Mutational analysis of a nanobody designed against acylphosphatase

The target is acylphosphatase from Aminomonas paucivorans.

Target sequence: MDRKRPEPQLLCRRFLVEGRVQGVGFRRAGAEMARGLGLDGWIRNRGDRVEVLVQGAPEAVGAFARWLAQGPPWARVGCVKTWEEHPVPSGFCILPSVEEEDG

Starting nanobody, numbered sequentially along the chain: QVQLVESGGSLVQPGGSLRLSCAASGRTPEIFAVGWFRQAPGKEREFVAAIDWIDSSTNYADSAKGRFTLSRDNTKNTVYLQMNSLKPDDTAVYYCAAQVALGSPSRLENYDYWGQGTQVTVSS

Modelled complex:
């Protein structure tokens, strides 16, 4: 009996978005985009940056990452960095702001 | 830091095939894309192909389309460039490179880490 191809793996990735990205509706727009792509996770301000975690199908996570480079109309995104993360519960929410960590 | 090591470069006859490998190590979860570039003697380094590290979508230069296939082994953090129907014009040093900040995958200035290169020679 040949094994079937395994189900596509869910990805969970964190992004840190730098630039003029606060005060421009970034978190609301990001939540709308993530929900539209069927992604779980969260978005928040971290210091002067936007931090977002998304979990879902590779295609959806990739599309979300490409959207982050542009952001909402008034944002000026300079740099996006990314990391793998452990899985999270379903649903997408906006979290309270947190401080920048030094180092 | 990200380290990249290319291998698989060789001498082949026109019409032949060759598979290049690029093994990535270090902070590989921070990668957005891995690309292959090549540089023929006396020419500028040029884009060949790139693979998105998140969704594995691929982009190819016009000169590579239909002949080259880029793939990734996620379990080994290794990218493979399968090159078929090789022509003398494909003779070059092939470089593997990685982006760790999001940008166009076809532009060499958007790549932060580079391998040492592997020589491909297509000659009768």
């Amino acid at each position: 009996m040949d094994r079937k191809r395994p189900e596509p793996q869910l990805l969970c990735r964190r992004f840190l978005v730098e630039g003029r990205v606060q005060g421009v509706g970034f978190r609301r727009a990001g939540a709308e985009m993530a929900r539209g792509l069927g992604l779980d996770g969260w978005i928040r301000n971290r210091g002067d940056r936007v931090e977002v975690l998304v979990q879902g199908a590779p295609e959806a996570v990739g599309a979300f990452a490409r959207w982050l480079a542009q952001g909402p109309p008034w944002a000026r995104v300079g740099c996006v960095k990314t990391w793998e993360e452990h899985p999270v519960p379903s649903g997408f929410c906006i979290l309270p702001s947190v401080e920048e960590e030094d180092g | 830091q990200v380290q990249l090591v290319e291998s698989g470069g060789s001498l082949v006859q026109p019409g032949g095939s060759l598979r290049l490998s690029c093994a990535a190590s270090g902070r590989t979860p921070e990668i957005f894309a891995v690309g292959w570039f090549r540089q023929a003697p006396g020419k500028e380094r040029e884009f060949v192909a790139a693979i998105d590290w998140i969704d594995s979508s691929t982009n190819y230069a016009d000169s590579a389309k239909g002949r080259f296939t880029l793939s990734r082994d996620n379990t080994k953090n290794t990218v493979y460039l399968q090159m078929n129907s090789l022509k003398p014009d494909d003779t070059a040093v092939y470089y593997c490179a990685a982006q760790v900040a999001l940008g166009s995958p076809s532009r060499l200035e958007n790549y932060d880490y580079w391998g040492q290169g592997t020589q491909v020679t297509v000659s009768s």

All structures and binding effects described here are computed rather than measured.

(1) The Asp55Leu mutant is predicted to grip the target less tightly than the template, the best design so far, which here is the starting nanobody. Asp55, in CDR2, lies against Pro58 and Gly62 of a target helix and forms a salt bridge with its Arg66. Leucine cannot supply that charge, which may explain why the mutant has no reliable pose.

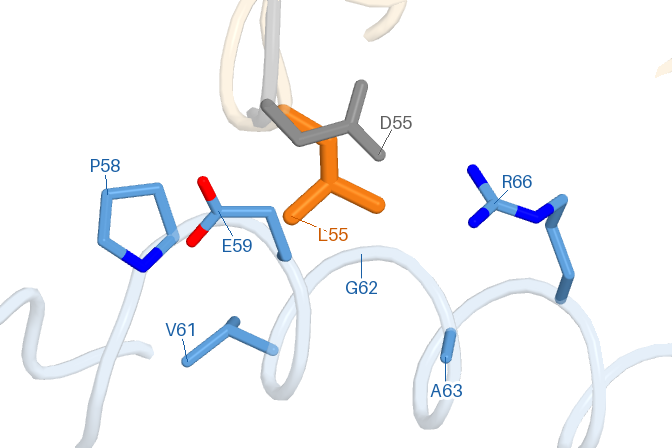
Asp55Leu overlaid on the template pose, with the old side chain gray, the new one orange, and target residues, including Pro58, Gly62 and Arg66, blue. In every panel, a dashed line is a polar contact in that particular model; the discussion ignores those that don't recur across predictions.

(2) For Asp55Tyr, the computed outcome relative to the template is a loss. Tyrosine offers a ring and a hydroxyl but no negative charge to pair with target Arg66, and the complex cannot be placed with confidence. Asp55 stays.

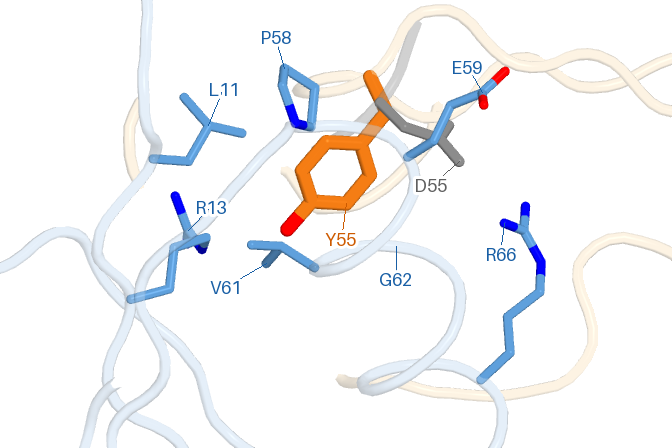
Asp55Tyr with target Pro58, Gly62 and Arg66.

(3) In brief, Ser57Arg is predicted to be far better, and it becomes the template. In CDR2, Ser57 only grazes target Arg66, whereas arginine packs against it. Arginines can stack, but their like charges make this an incomplete explanation for so large a gain. CDR1 also shifts: nanobody Glu30 gains packing and a backbone hydrogen bond with target Thr82, while Pro29 trades target Arg13 and Glu84 for Trp83. Nanobody Asp55 loses contact with target Gly62.

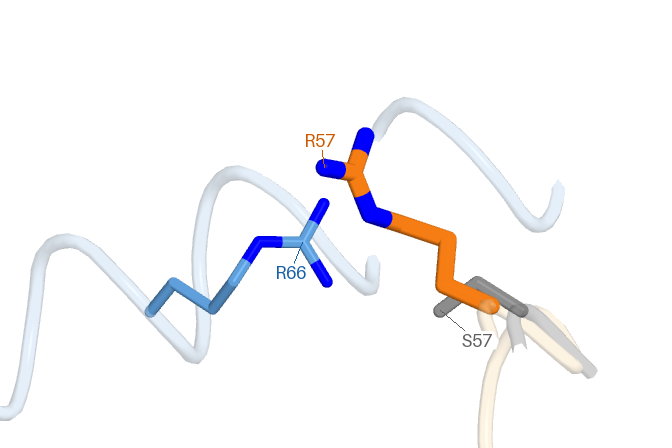
Ser57Arg with target Arg66.

(4) For predicted binding, Ile54Glu is very harmful and is discarded. Ile54, in CDR2, covers target Phe15, Val61 and Gly62, where a strand meets the helix. Burying a carboxylate on this nonpolar patch is probably costly, and no dependable pose emerges.

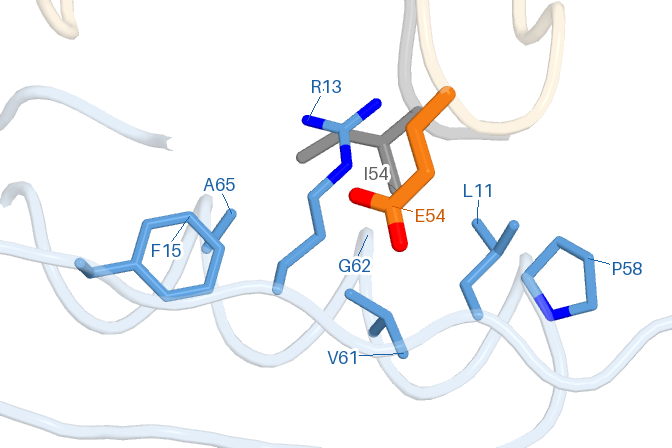
Ile54Glu overlaid on the template pose, with target Phe15, Val61 and Gly62.

(5) Asp55Thr is computed to be much worse than the template. The aspartate touches target Pro58 and pairs with Arg66, while the threonine mutant has no well-defined placement. Threonine is close to aspartate in size, pointing to charge as the missing property.

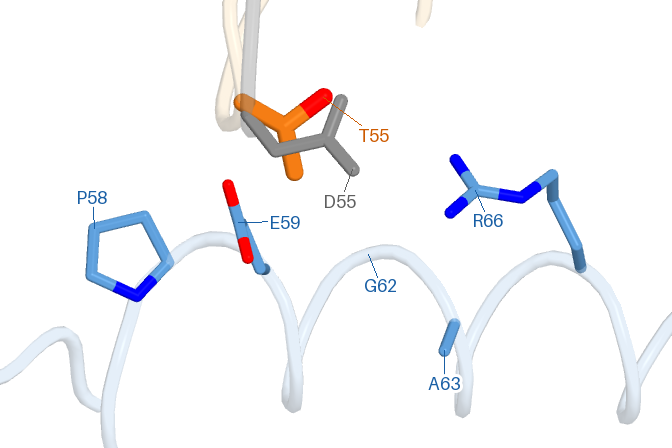
Asp55Thr overlaid on the template pose, with target Pro58 and Arg66.

(6) The Ala101Lys mutant has a tighter predicted grip and is carried forward. Ala101, in CDR3, hardly reaches target Cys79 and Val80, whereas lysine lies against Cys79 and Lys81 on that strand. No salt bridge appears, so the benefit plausibly comes from its long aliphatic stem.

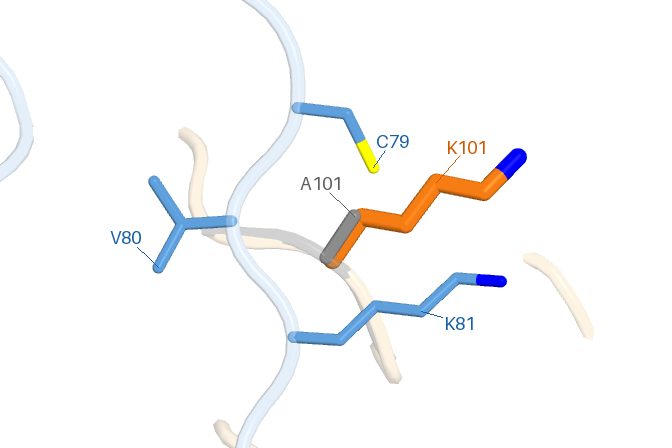
Ala101Lys with target Cys79, Val80 and Lys81.

(7) The modelled outcome for Asp55Ser is a large loss, leaving the template unchanged. Serine cannot reproduce the salt bridge to target Arg66, and the pose is uncertain. Nonpolar, aromatic and small polar replacements have now all fared worse, consistent with a need for the acid.

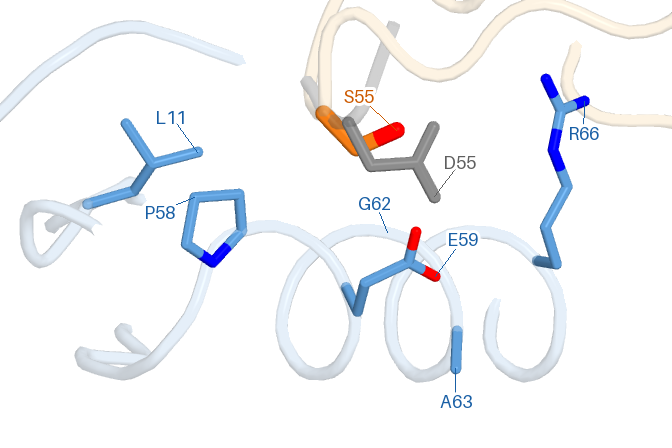
Asp55Ser with target Pro58, Gly62 and Arg66.

(8) In a word, the prediction for Ile54Phe is better, and this mutant becomes the template. The ring keeps isoleucine's contacts with target Phe15, Val61 and Gly62 and adds Leu11, Arg13 and Ala65, probably filling the space between strand and helix more completely. Meanwhile, the backbone of nanobody Pro29 regains its hydrogen bond to target Arg13. That proline leaves target Lys81 and Trp83, and nanobody Glu30 loses its backbone bond to Thr82.

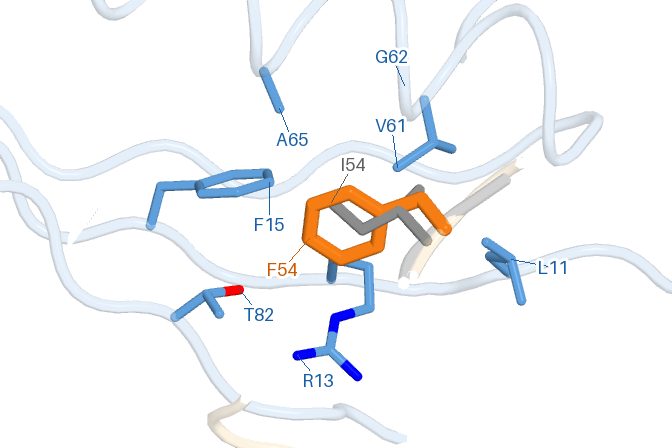
Ile54Phe with target Leu11, Arg13, Phe15, Val61, Gly62 and Ala65.

(9) Phe32Thr is strongly detrimental to predicted binding and is not kept. Phe32, in CDR1, spans Phe15, Val80, Lys81 and Thr82 on the target's strands, whereas threonine merely brushes Thr82. In CDR3, Lys101 loses both its contacts and Leu102 exchanges target Ala69 for Phe15, suggesting that the ring also helps seat this loop. A new contact between nanobody Asp55 and target Glu59 does not compensate.

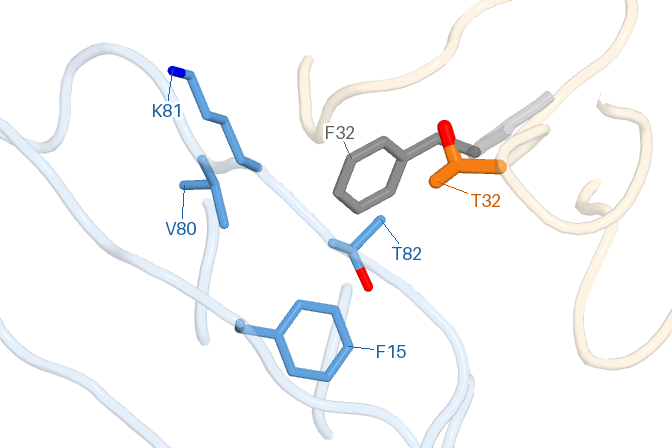
Phe32Thr with target Phe15, Val80, Lys81 and Thr82.

(10) Phe32Gln+Lys101Met+Leu102Gly is predicted to be far worse, and the template stands. The mutations remove the CDR1 ring, alter the residue lying on target Cys79 and Lys81, and strip away the leucine side chain that contacts target Leu68, Ala69 and Val80. No credible pose results, and this mutant alone cannot apportion the loss.

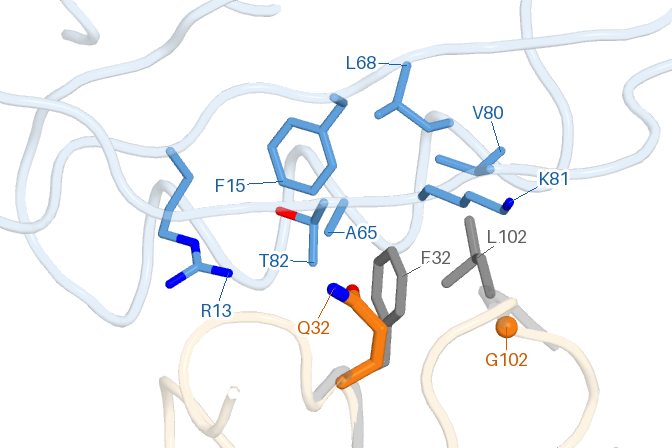
Phe32Gln and Leu102Gly overlaid on the template pose, with target Phe15, Leu68, Val80 and Thr82.

(11) With Phe32Leu, the predicted grip is much looser than the template's. Leucine preserves hydrophobicity, yet the complex has no reliable arrangement. Covering target Phe15 and the Val80 to Thr82 stretch appears to take more than a smaller, branched nonpolar group.

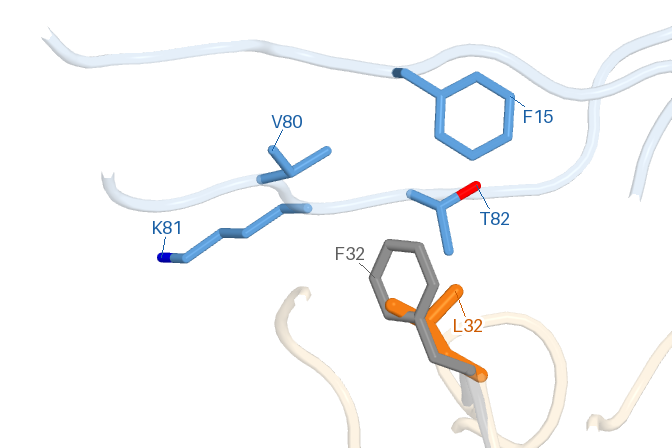
Phe32Leu overlaid on the template pose, with target Phe15, Val80, Lys81 and Thr82.

(12) For Phe32Trp, the computed result is a heavy loss against the template. Tryptophan remains aromatic, but its pose is unresolved. The larger indole may not fit where phenylalanine meets target Phe15 and Val80, implying that the site selects for shape.

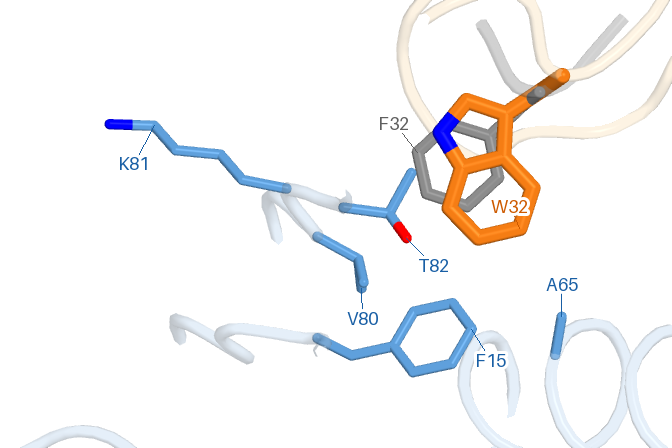
Phe32Trp with target Phe15, Val80, Lys81 and Thr82.

(13) Put briefly, Phe32Gln is expected to bind far worse, so Phe32 stays. A flexible amide is probably a poor substitute for the ring against target Phe15 and Val80, and no trustworthy pose is found. This mutation alone thus suffices for a large loss, leaving the effects of Lys101Met and Leu102Gly in mutant 10 unknown.

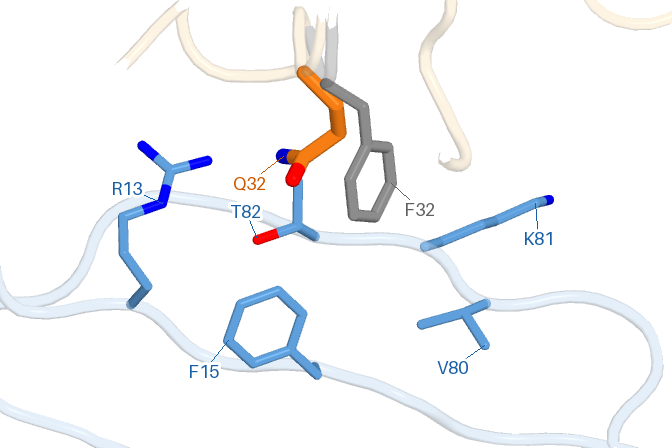
Phe32Gln overlaid on the template pose, with target Phe15, Val80, Lys81 and Thr82.

(14) For predicted binding, Pro29Asn+Ile31Leu+Ser104Thr is beneficial, and all three mutations enter the template. In CDR1, Asn29 retains proline's backbone hydrogen bond to target Arg13 and its packing on Glu84, and adds a bond between its own backbone and that of Glu84. Unlike proline, asparagine has a backbone NH to donate, which may account for this. Nanobody Leu31 grazes target Arg13 as well as the Thr82 that isoleucine brushed, and CDR3 position 104 makes no lasting contact before or after. No mutation is tested separately, so the credit cannot be assigned.

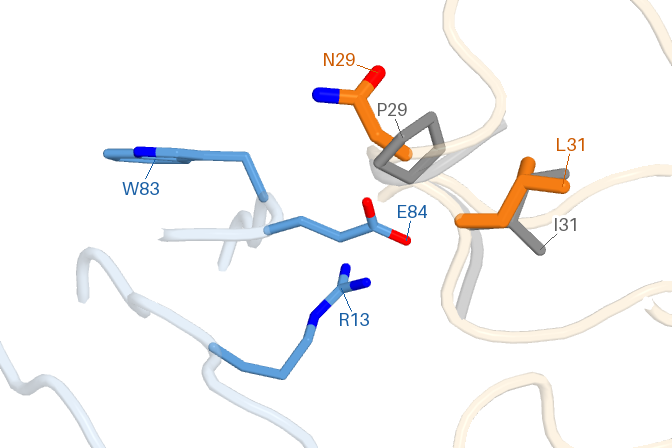
Pro29Asn and Ile31Leu with target Arg13, Trp83 and Glu84.

(15) Leu102Gln is computed to be much worse and is set aside. Glutamine keeps leucine's packing and backbone hydrogen bond with target Val80, and adds a hydrogen bond to the backbone of target Ala65, but loses Leu68 and Ala69. Elsewhere, nanobody Asn29 loses its backbone bond to target Glu84, and Asp55 touches target Glu59. The new polar bond seemingly cannot repay the lost nonpolar packing.

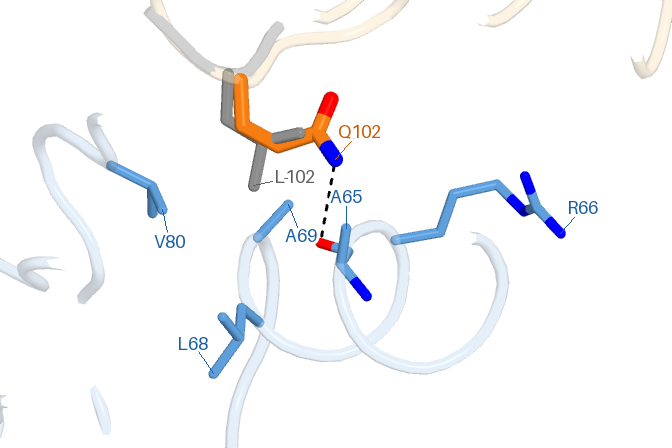
Leu102Gln with target Ala65, Leu68, Ala69 and Val80.

(16) The Leu102Pro mutant's modelled grip is far looser, and Leu102 is retained. Proline lacks leucine's reach toward target Leu68 and Ala69, and its constrained backbone, with no NH, may disrupt the pairing with target Val80. Without a dependable pose, these causes cannot be separated.

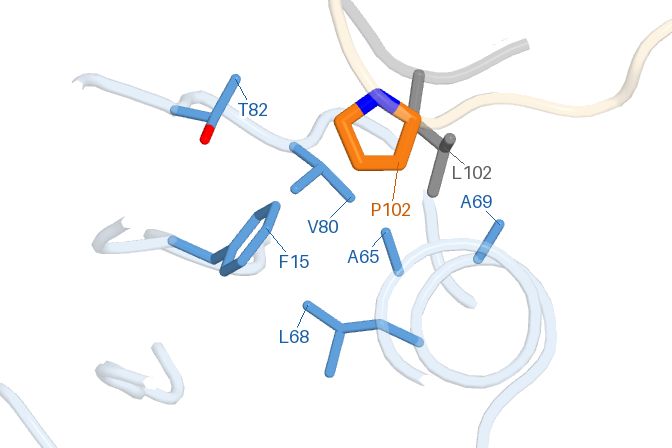
Leu102Pro with target Leu68, Ala69 and Val80.

(17) Relative to the template, the predicted outcome for Asn29Arg+Phe32Tyr+Leu102Tyr is a large loss. The mutations bring a positive charge near target Arg13, add a hydroxyl to the ring on target Phe15, and enlarge the residue facing target Leu68 and Ala69. Any of these could be unfavorable, and the uncertain pose does not distinguish them.

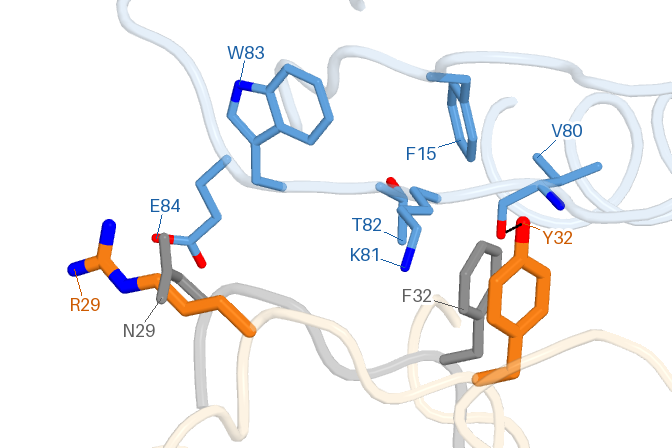
Asn29Arg and Phe32Tyr with target Phe15, Val80, Thr82 and Glu84.

(18) In short, Asn29Tyr+Phe32Gln+Lys101Ala is predicted to be far worse and is not adopted. It puts a bulky ring beside target Glu84, removes the ring on target Phe15, and shortens the side chain on target Cys79 and Lys81. No convincing pose remains. Phe32Gln is already damaging alone and alanine at 101 is computed to be inferior to lysine, so little can be inferred about Tyr29.

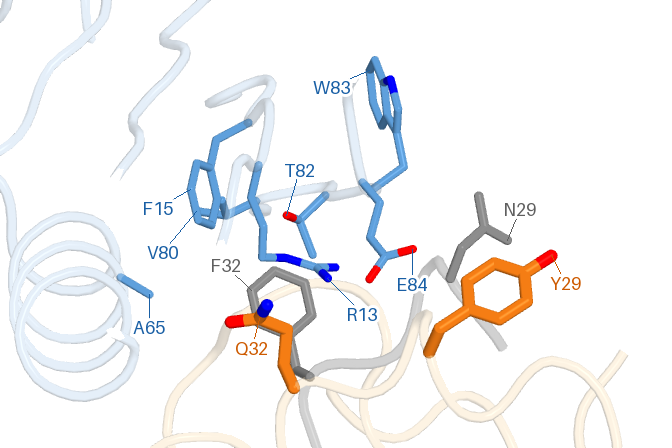
Asn29Tyr and Phe32Gln with target Arg13, Phe15, Thr82 and Glu84.

The best design overall is mutant 14, which carries Pro29Asn+Ile31Leu+Ile54Phe+Ser57Arg+Ala101Lys+Ser104Thr. It is predicted to bind far better than the starting nanobody, with a confidently modelled interface.

Final sequence: QVQLVESGGSLVQPGGSLRLSCAASGRTNELFAVGWFRQAPGKEREFVAAIDWFDSRTNYADSAKGRFTLSRDNTKNTVYLQMNSLKPDDTAVYYCAAQVKLGTPSRLENYDYWGQGTQVTVSS

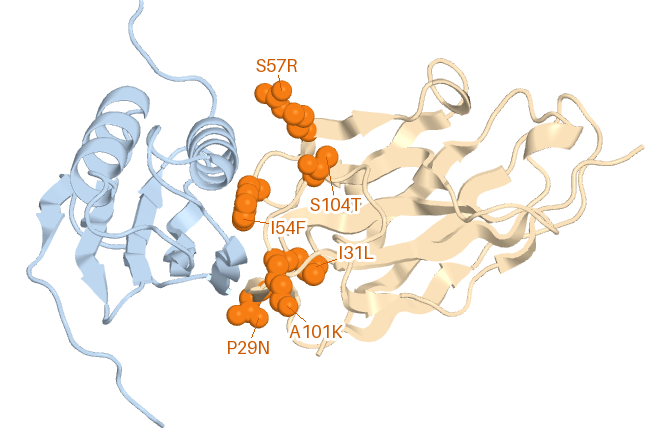
The final complex, with the target pale blue, the nanobody pale orange, and side chains that differ from the start as orange spheres.

The predictions favor a binder that covers the largely nonpolar surface between the target's helix and strands with three well-fitted side chains. These are phenylalanine at 32, against target Phe15 and Val80 to Thr82; phenylalanine at 54, against target Arg13, Phe15, Val61, Gly62 and Ala65; and leucine at 102, against target Leu68, Ala69 and Val80.

Around this core, they favor aspartate at 55, which joins nanobody Asp52 in salt bridges to target Arg66, and long side chains at the margins: arginine at 57 beside that same target arginine, and lysine at 101 along target Cys79 and Lys81. The favored design also pairs its backbone with the target's, at position 102 with Val80 and at position 29 with Glu84, although Asn29 is supported only as part of a combination.

The changes to avoid, on these predictions, are removing the charge at 55, placing an acid at 54, substituting smaller, larger or polar residues for Phe32, and putting glutamine or proline at 102.